Designing an antibody Fv against a helix-turn-helix regulator

The target is a helix-turn-helix transcriptional regulator from Pseudomonadota, possibly one domain of a longer protein.

Target sequence: MATTLSVRLRRLRKSSSLTMEGLAQAAGISKSYVWELENREVPHLSAKVLVDLAKALGVTIQDLLGEPPPVKASPEDLRFFRKYVGMDRADKDRLRKMVDLFDQPAAKHVARAR

The site consists of two neighbouring patches of helix and loop, and the binder is an antibody Fv.

Starting design: VH: DVQLQESGPGLVKPSQSLSLTCSVTGYSITDESHWNWIRQFPGNKLEWMGYIDYDGDIYYNPSLKNRVSITRDTSKNQFFLKLNSVTAEDTARYYCTRLTDGIGYWGQGTLVTVSA VL: DIVMTQSQKFMSTSVGDRVSITCKASQNVNRFLAWYQQKPGQSPKLLIYSASNRFTGVPDRFTGSGSGTDFTLTINNMKSEDLADYFCQQHIGGPITFGAGTKLELK

Computed backbone of the complex, before any changes:
């Protein structure tokens, strides 16, 4: 069964058009280790490997570990998530409050998932 | 060596649908790659239209989302573009491409003219 | 969308010159940046991928540099066959986008 890390890693790798071998080379790990990360639980993943994977994928460690990605997220949705993750705490809090207002009954939603 | 070849009608009437085929040889479309449609307008501006990946997952350019459809037939090693409700602004050279590990392979492109 | 800006639409150059073509991304694209060459009547041909990796068969006079938002394609010892349109392309996750291109012309 896929873990949160395995699902996020596979999605981020595919969205950047990288093969498992391409990610392995960029992160300085073996292709077989990338396969294990995407297909099995790896409970003792080193901080160095996490940093190297995040760097190779152009994301933060929080993007790898923190928030679960939406299933079958569109490229536009992924771009929005990347912008949000890069915001400071105050801006994130303001945006969350704005989103909560759009979730009220009878509210007209401008942004929605496809 | 991978080879991509676009085919389809070169002339389409306004309000109709544009349909193109990309025939792929030398590489299976189910092997790790993104299979894209990209068009180039008069004046050379390039626009990515969308891709279907090796798992069959599909992503569209949001600017075209209501009009574009990408599908594939793995038994024929082909993938397809359908663009609905075309106007003269859809006149362009249409390319199919393979993208893997930052490396893009392009077909020759096919000119599609939208004219009454 | 990530906007890819090539500030120079045209560049006049001479055979033997060193030419630098720039591309700026509106957001961090890490190293997911490619350079293409296109001659009239031809499809785009890959020169550089992953910001600095030369594609097979590309002469070593072509070099790519940069990461993040600022990228440069450099042609050392420019040759007449290098007269073409050059554009950058990013592929970091979202919609793939292209620069508007830079055309090299003889002085």
């Amino acid at each position: 069964m896929a873990t949160t890390l395995s699902v996020r890693l596979r999605r981020l790798r595919k969205s950047s058009s990288l093969t498992m071998e391409g990610l392995a080379q960029a992160a300085g790990i073996s292709k077989s280790y990338v396969w294990e990360l995407e297909n099995r639980e790896v409970p003792h993943l080193s901080a160095k490997v996490l940093v190297d994977l995040a760097k190779a994928l152009g994301v933060t460690i929080q993007d790898l570990l923190g928030e679960p990605p939406p299933v079958k997220a569109s490229p536009e949705d992924l771009r929005f998530f990347r912008k949000y993750v890069g915001m400071d705490r105050a801006d994130k809090d303001r945006l969350r409050k704005m989103v909560d207002l759009f979730d009220q009954p009878a509210a007209k939603h401008v942004a929605r998932a496809r | 060596d991978v080879q991509l070849q676009e085919s389809g009608p070169g002339l389409v009437k306004p309000s109709q649908s544009l349909s193109l085929t990309c025939s792929v040889t030398g590489y299976s479309i189910t092997d790790e790659s993104h299979w894209n449609w990209i068009r180039q307008f008069p004046g050379n501006k390039l626009e990515w239209m969308g891709y279907i990946d090796y798992d069959g997952d599909i992503y569209y350019n949001p600017s075209l989302k209501n009009r574009v459809s990408i599908t594939r037939d793995t038994s024929k090693n082909q993938f397809f573009l359908k663009l609905n409700s075309v106007t003269a602004e859809d006149t362009a050279r249409y390319y199919c491409t393979r993208l893997t590990d930052g490396i893009g392979y392009w077909g020759q492109g096919t000119l599609v003219t939208v004219s009454a | 969308d990530i906007v890819m800006t090539q500030s120079q639409k045209f560049m006049s150059t001479s055979v033997g010159d060193r030419v630098s073509i720039t591309c700026k991304a509106s957001q961090n694209v890490n190293r997911f940046l490619a350079w293409y060459q296109q001659k009239p009547g031809q499809s785009p041909k890959l020169l550089i991928y992953s910001a600095s990796n030369r594609f097979t068969g590309v002469p070593d006079r072509f070099t790519g540099s940069g990461s993040g938002t600022d990228f440069t394609l450099t042609i050392n010892n420019m040759k007449s066959e290098d007269l073409a349109d050059y554009f950058c392309q990013q592929h970091i996750g979202g919609p793939i986008t292209f620069g508007a291109g830079t055309k090299l012309e003889l002085k």

Binder residues carry H: for the heavy chain or L: for the light chain, and target residues have no prefix. Numbering runs sequentially along each chain, not by an antibody scheme. All structures and binding changes here come from computational prediction, not from laboratory measurement.

The first patch offers the positive side chains of Arg10, Arg13 and Lys14, followed by Ser16 and a loop of Ser17, Leu18 and Thr19. The heavy chain meets the charges with acidic residues and lays CDR-H3 against the loop. The light chain touches Ser16 and Leu18 and reaches the second patch, Lys55 to Gly58. Each round makes one or more swaps in the working design, the best so far, and is judged against it.

1. The first round tries H:E32L + H:Y59P + L:Q27M. H:Glu32, in CDR-H1, forms a salt bridge with Arg13, rests against Thr19 and hydrogen-bonds to the Met20 backbone, while the other two residues have no stable contact. The combination is predicted to impair binding and is dropped. No reliable pose emerges. Leucine can make neither of glutamate's polar interactions, which is a likely cause, though proline could also distort CDR-H2.

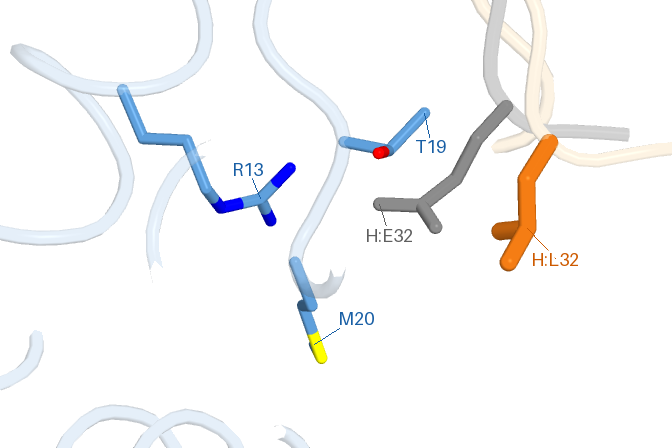
H:E32L beside target Arg13, Thr19 and Met20, with the old side chain in gray, the new one in orange and the target residues in blue. Here and below, any dashes link polar atoms that lie close in one sampled model; the text goes by what most predictions agree on, which may be fewer bonds.

2. Next comes H:D55N + H:L99G + L:G94V. H:Asp55, in CDR-H2, pairs with both Arg10 and Lys14, H:Leu99 lies against Ser17, and L:Gly94 has no consistent partner. Predicted binding is greatly impaired, so the starting design stays. The variant cannot be placed with confidence. Asparagine removes a charge between two basic residues and glycine removes a packing side chain, and either loss could matter.

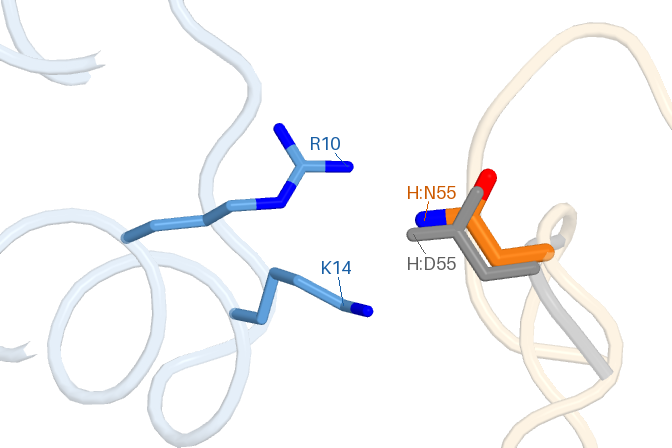
H:D55N, overlaid on the earlier pose, with target Arg10 and Lys14.

3. H:H34W changes a CDR-H1 histidine that hydrogen-bonds to the Lys14 backbone and sits against Lys14 and Ser17. The swap is predicted to improve binding and enters the working design. Tryptophan keeps those contacts and also reaches Leu18 and Thr19. Its larger ring still carries an NH donor, so it probably helps by covering more of the loop without giving up the hydrogen bond.

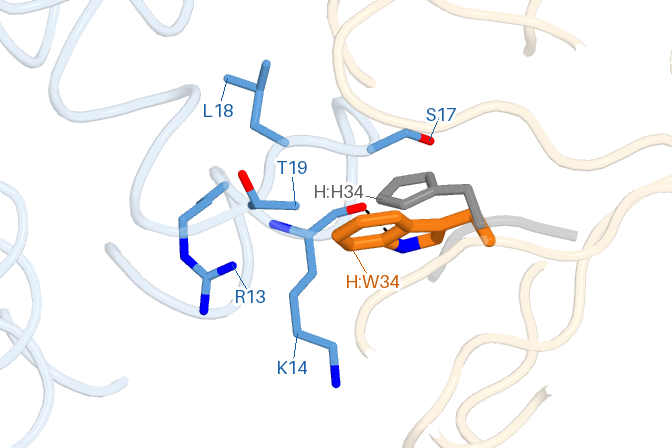
H:H34W with target Arg13, Lys14, Ser17, Leu18 and Thr19.

4. H:W34G replaces that tryptophan, which spans Lys14, Ser17, Leu18 and Thr19. This is predicted to impair binding severely, and tryptophan stays. The variant has no dependable pose. Glycine offers neither a packing surface nor a side-chain donor, and it may loosen CDR-H1. The order of tryptophan, then histidine, then glycine suggests that this position rewards a large ring able to donate a hydrogen bond.

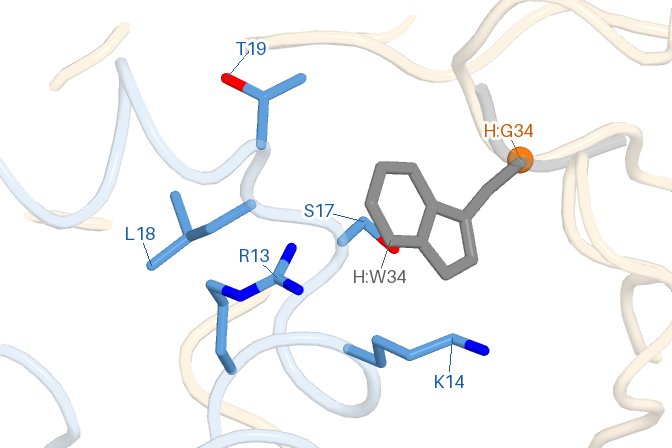
H:W34G, overlaid on the earlier pose, with target Lys14 and Ser17 to Thr19.

5. L:R31N alters a CDR-L1 arginine with no lasting hold on the target. Binding is predicted to improve, and the swap is carried forward. Asparagine makes no stable contact either, so the contacts do not explain the gain. One possibility is that removing a positive charge suits the approach to a basic site.

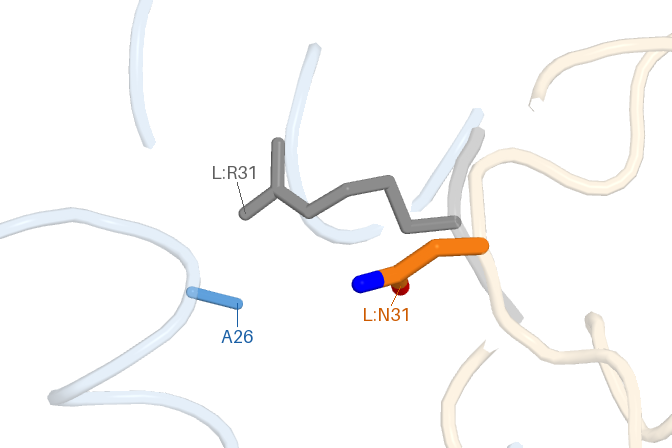
L:R31N with target Ala26.

6. This round combines H:Y59S + H:T100A + L:I92S. H:Tyr59 has no regular partner, H:Thr100 grazes Ser17 and Thr19, and L:Ile92 brushes Ser16, Leu57 and Gly58. The set is predicted to impair binding and is discarded. H:Ala100 keeps its faint contacts, but L:Ser92 reaches only Ser16. Elsewhere, H:Trp34 loses Thr19, and the hydrogen bonds from L:Asn30 to Lys55 and L:Gly93 to Ser16 disappear. These losses may outweigh the packing gained by H:Leu99 on Ser17 and L:Phe32 on Leu57.

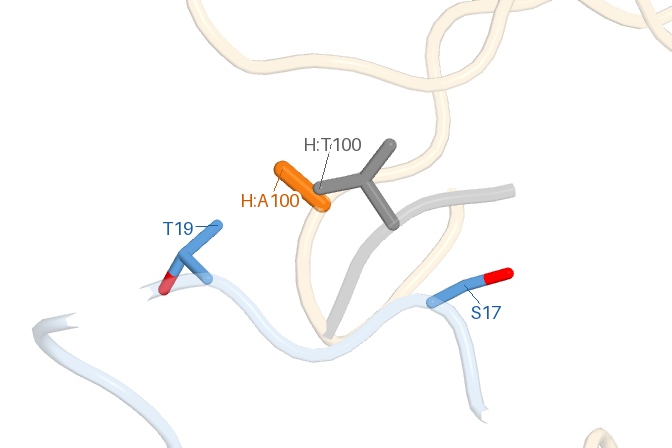
H:T100A with target Ser17 and Thr19.

7. The swaps are H:D101S + L:N30S + L:I92L. H:Asp101, in CDR-H3, bonds backbone to backbone with Ser17 and hydrogen-bonds to both the backbone and side chain of Thr19. L:Asn30 bonds to the Lys55 and Ala56 backbones, while L:Ile92 makes only glancing contact. A large impairment of binding is predicted, and none is kept. With no trustworthy pose, the cause is uncertain, but a short, neutral serine probably cannot reproduce aspartate's hold on Thr19.

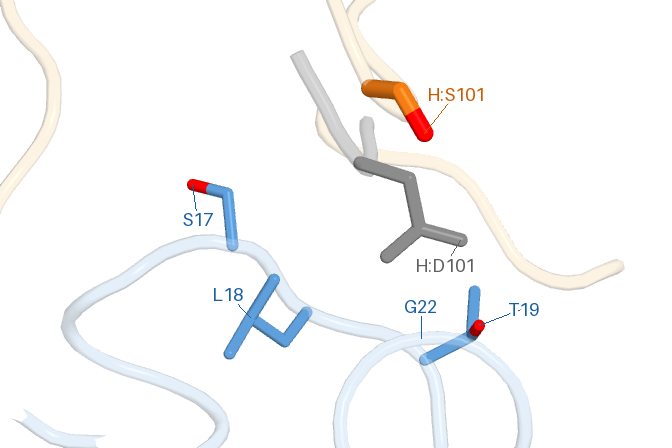
H:D101S, overlaid on the earlier pose, with target Ser17, Leu18, Thr19 and Gly22.

8. H:E32P + L:N30S + L:G93S changes the partner of Arg13, the asparagine bonded to Lys55 and Ala56, and a CDR-L3 glycine whose backbone bonds to Ser16. Together they are predicted to impair binding sharply, and the working design stands. The pose is unresolved. Proline removes the charge facing Arg13 and constrains the backbone, making it a plausible cause, although the light-chain swaps may contribute.

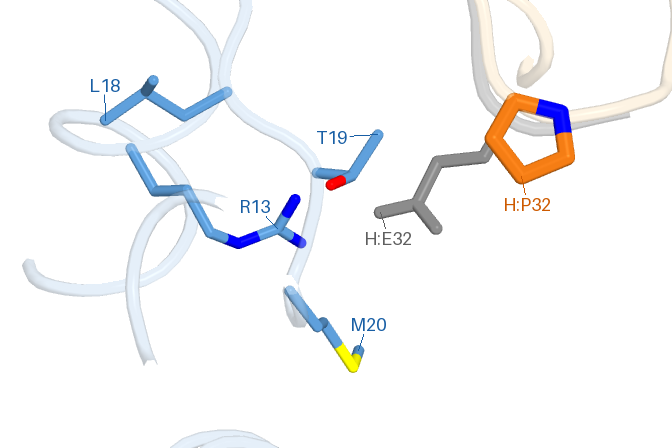
H:E32P, overlaid on the earlier pose, with target Arg13, Thr19 and Met20.

9. In H:Y54Q + H:D55I + L:H91K, all three original residues touch the target. H:Tyr54 leans on Lys14, H:Asp55 bridges Arg10 and Lys14, and L:His91 hydrogen-bonds to the Ser16 backbone. Modelled binding is heavily impaired, and the variant is set aside. No clear binding arrangement appears. Losing an acid while adding a lysine probably suits this positive surface poorly, and the aromatic support for Lys14 goes too.

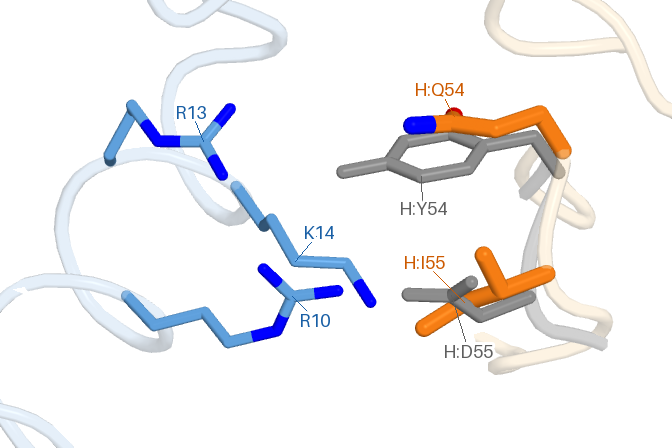
H:Y54Q + H:D55I, overlaid on the earlier pose, with target Arg10, Arg13 and Lys14.

10. H:D55N + H:D57W + H:T100S replaces two CDR-H2 aspartates that pair with Lys14, the first also with Arg10, and the threonine skimming Ser17 and Thr19. The swaps are predicted to impair binding greatly and are not retained. Again there is no reliable pose. Two of the three acids around Lys14 are gone, which likely weakens the attraction, and tryptophan may also crowd the site.

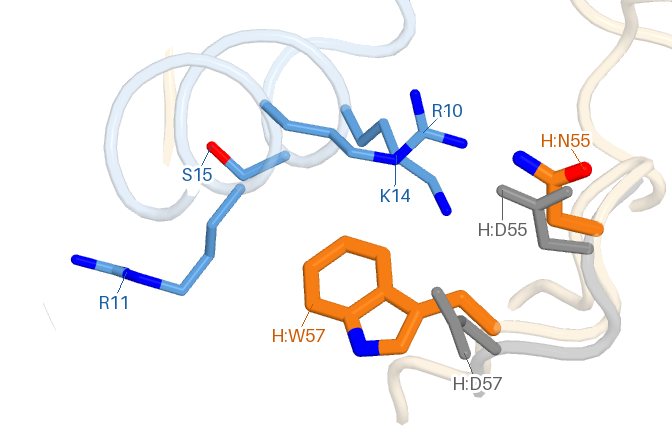
H:D55N + H:D57W, overlaid on the earlier pose, with target Arg10, Arg11, Lys14 and Ser15.

11. L:P95T changes a CDR-L3 proline that makes no consistent target contact. It is predicted to impair binding severely, so proline stays. Threonine also has no stable partner, but H:Asp101 loses its backbone bond to Ser17. Meanwhile L:Gly94 gains a backbone bond to Ser15, and H:Leu99 and L:Phe32 gain packing. Proline may hold CDR-L3 in a shape that supports the neighbouring CDR-H3, a role the added contacts apparently cannot replace.

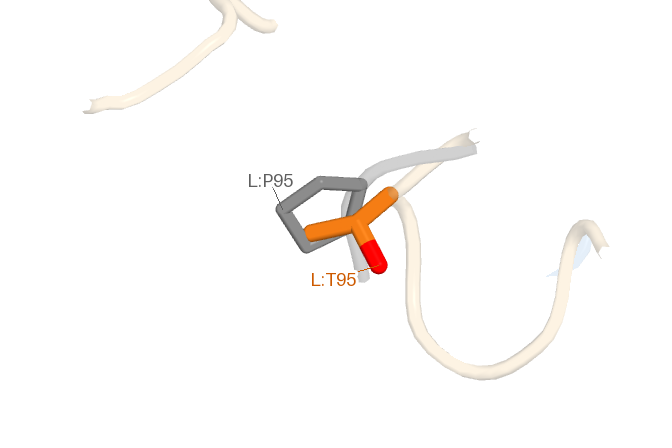
L:P95T, with no target residue near enough to be drawn.

12. H:D31G + H:T100A + H:G104S alters CDR-H1 and CDR-H3. H:Asp31 and H:Gly104 have no stable contacts, and H:Thr100 just reaches Ser17 and Thr19. The trio is predicted to improve binding and joins the working design. The new residues touch no more than the old ones, but H:Leu99 now rests on Ser17, L:Asn30 on Gly58 and L:Phe32 on Leu57. The loops may settle more snugly, though two of those contacts also appear in rounds 6 and 11, so they are an incomplete explanation. No single swap can take the credit.

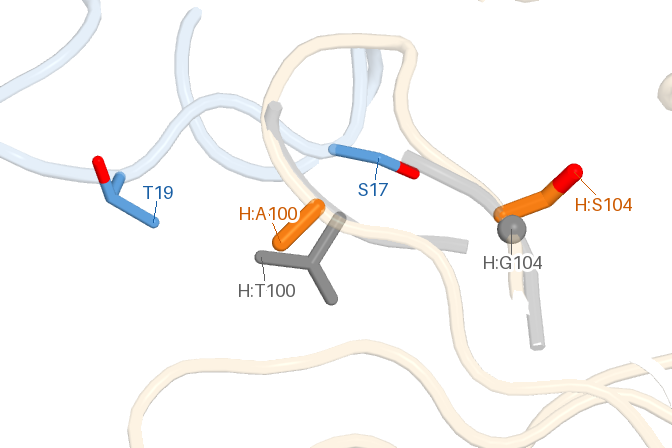
H:T100A + H:G104S with target Ser17 and Thr19.

13. Now the swaps are H:D57N + H:D101Y + L:F32I. H:Asp57 pairs with Lys14, H:Asp101 holds Ser17 and Thr19, and L:Phe32 lies across Ser16, Leu18 and Leu57. Computed binding is greatly impaired, and the set is dropped. The complex has no well-defined pose. A lost charge, a bulky tyrosine against the target loop and a missing aromatic ring could each be responsible.

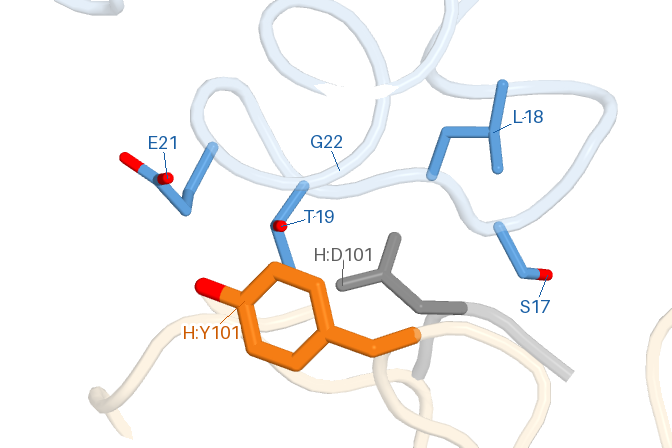
H:D101Y, overlaid on the earlier pose, with target Ser17 to Thr19, Glu21 and Gly22.

14. H:D57E lengthens one of the acids paired with Lys14 by a methylene group. Predicted binding is essentially unchanged, and the working design keeps aspartate. Glutamate forms the same salt bridge. Charge seems to matter more than exact reach here, perhaps because the flexible lysine can adjust.

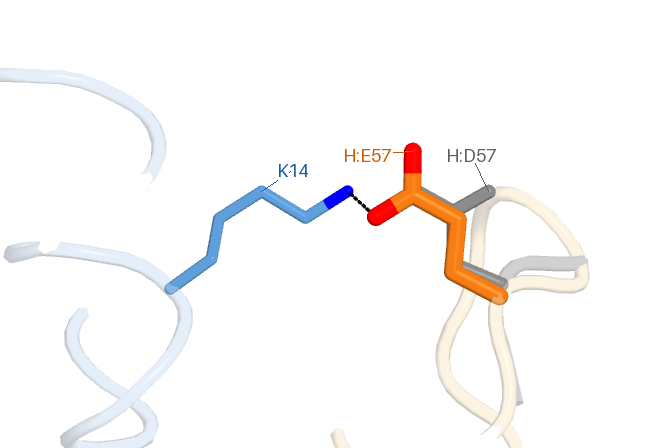
H:D57E with target Lys14.

15. H:W34T + H:D55E + L:I92W changes the tryptophan covering Lys14 and Ser17 to Thr19, the acid bridging Arg10 and Lys14, and the isoleucine brushing Ser16, Leu57 and Gly58. The combination is predicted to impair binding strongly and is left behind. The pose shifts. H:Thr34 touches only Ser17, H:Glu55 keeps both salt bridges, and L:Trp92 hydrogen-bonds to Ser16, Leu57 and Gly58 while resting on Gly58 and Ala107. Other heavy-chain contacts form, but H:Tyr54 leaves Lys14 and L:Asn30 loses Ala56. Given round 4, the loss of H:Trp34 is the likeliest cause.

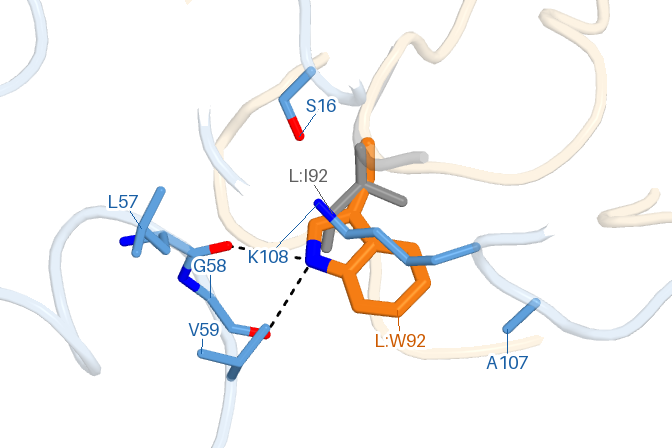
L:I92W, with the old binder overlaid on the new pose, near target Ser16, Leu57, Gly58 and Ala107.

16. L:N30S shortens the CDR-L1 asparagine that bonds to the Lys55 and Ala56 backbones and sits against Gly58. Binding is predicted to stay about the same, and asparagine is retained. Serine only grazes Lys55 and Gly58, so those hydrogen bonds appear to add little. This suggests that the accompanying swaps drive the losses in rounds 7 and 8, although the working design there is different.

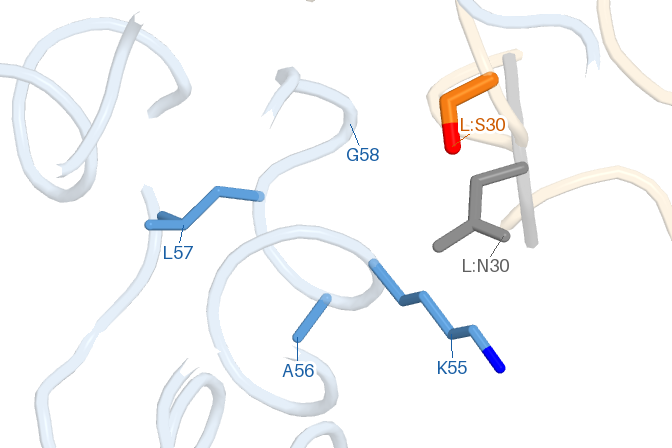
L:N30S with target Lys55, Ala56, Leu57 and Gly58.

The best design overall is the one from round 12, which carries H:D31G + H:H34W + H:T100A + H:G104S + L:R31N. It is predicted to bind far better than the starting design, and its interface is modelled with confidence.

Final design: VH: DVQLQESGPGLVKPSQSLSLTCSVTGYSITGESWWNWIRQFPGNKLEWMGYIDYDGDIYYNPSLKNRVSITRDTSKNQFFLKLNSVTAEDTARYYCTRLADGISYWGQGTLVTVSA VL: DIVMTQSQKFMSTSVGDRVSITCKASQNVNNFLAWYQQKPGQSPKLLIYSASNRFTGVPDRFTGSGSGTDFTLTINNMKSEDLADYFCQQHIGGPITFGAGTKLELK

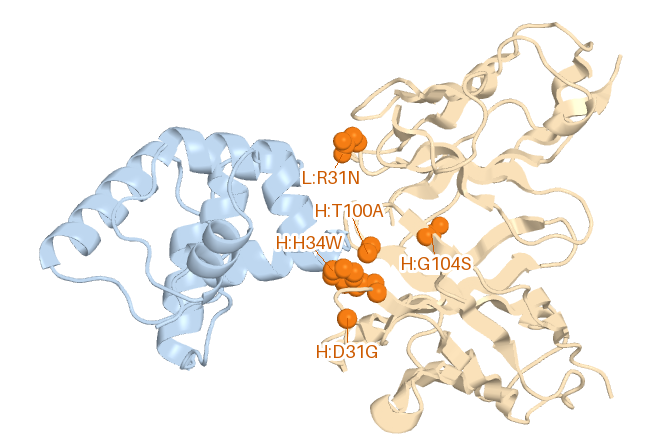
The whole final complex, with the target in pale blue, the binder in pale orange and the side chains that differ from the start as orange spheres.

Against this target, the predictions favor an acidic heavy-chain surface with a large aromatic residue beside it. The clearest preference is for H:Trp34, which bonds to the Lys14 backbone and covers Ser17 to Thr19. H:Glu32 meets Arg13, while H:Asp53, H:Asp55 and H:Asp57 surround Lys14, with H:Asp55 also reaching Arg10. Glutamate serves about as well in place of H:Asp57. H:Asp101 and L:His91 supply hydrogen bonds along Ser16 to Thr19, and H:Tyr54, H:Leu99 and L:Phe32 provide aromatic or hydrophobic packing. Support for most of these residues comes from contacts and combined swaps, so their individual weights are uncertain.

The predictions disfavor shrinking H:Trp34, exchanging L:Pro95 for threonine, and combinations that neutralize the interface acids. They tolerate serine in place of L:Asn30 and prefer L:Asn31 to arginine. Positions with little direct contact are therefore worth exploring, provided the acids, the tryptophan and the shape of the loops are preserved.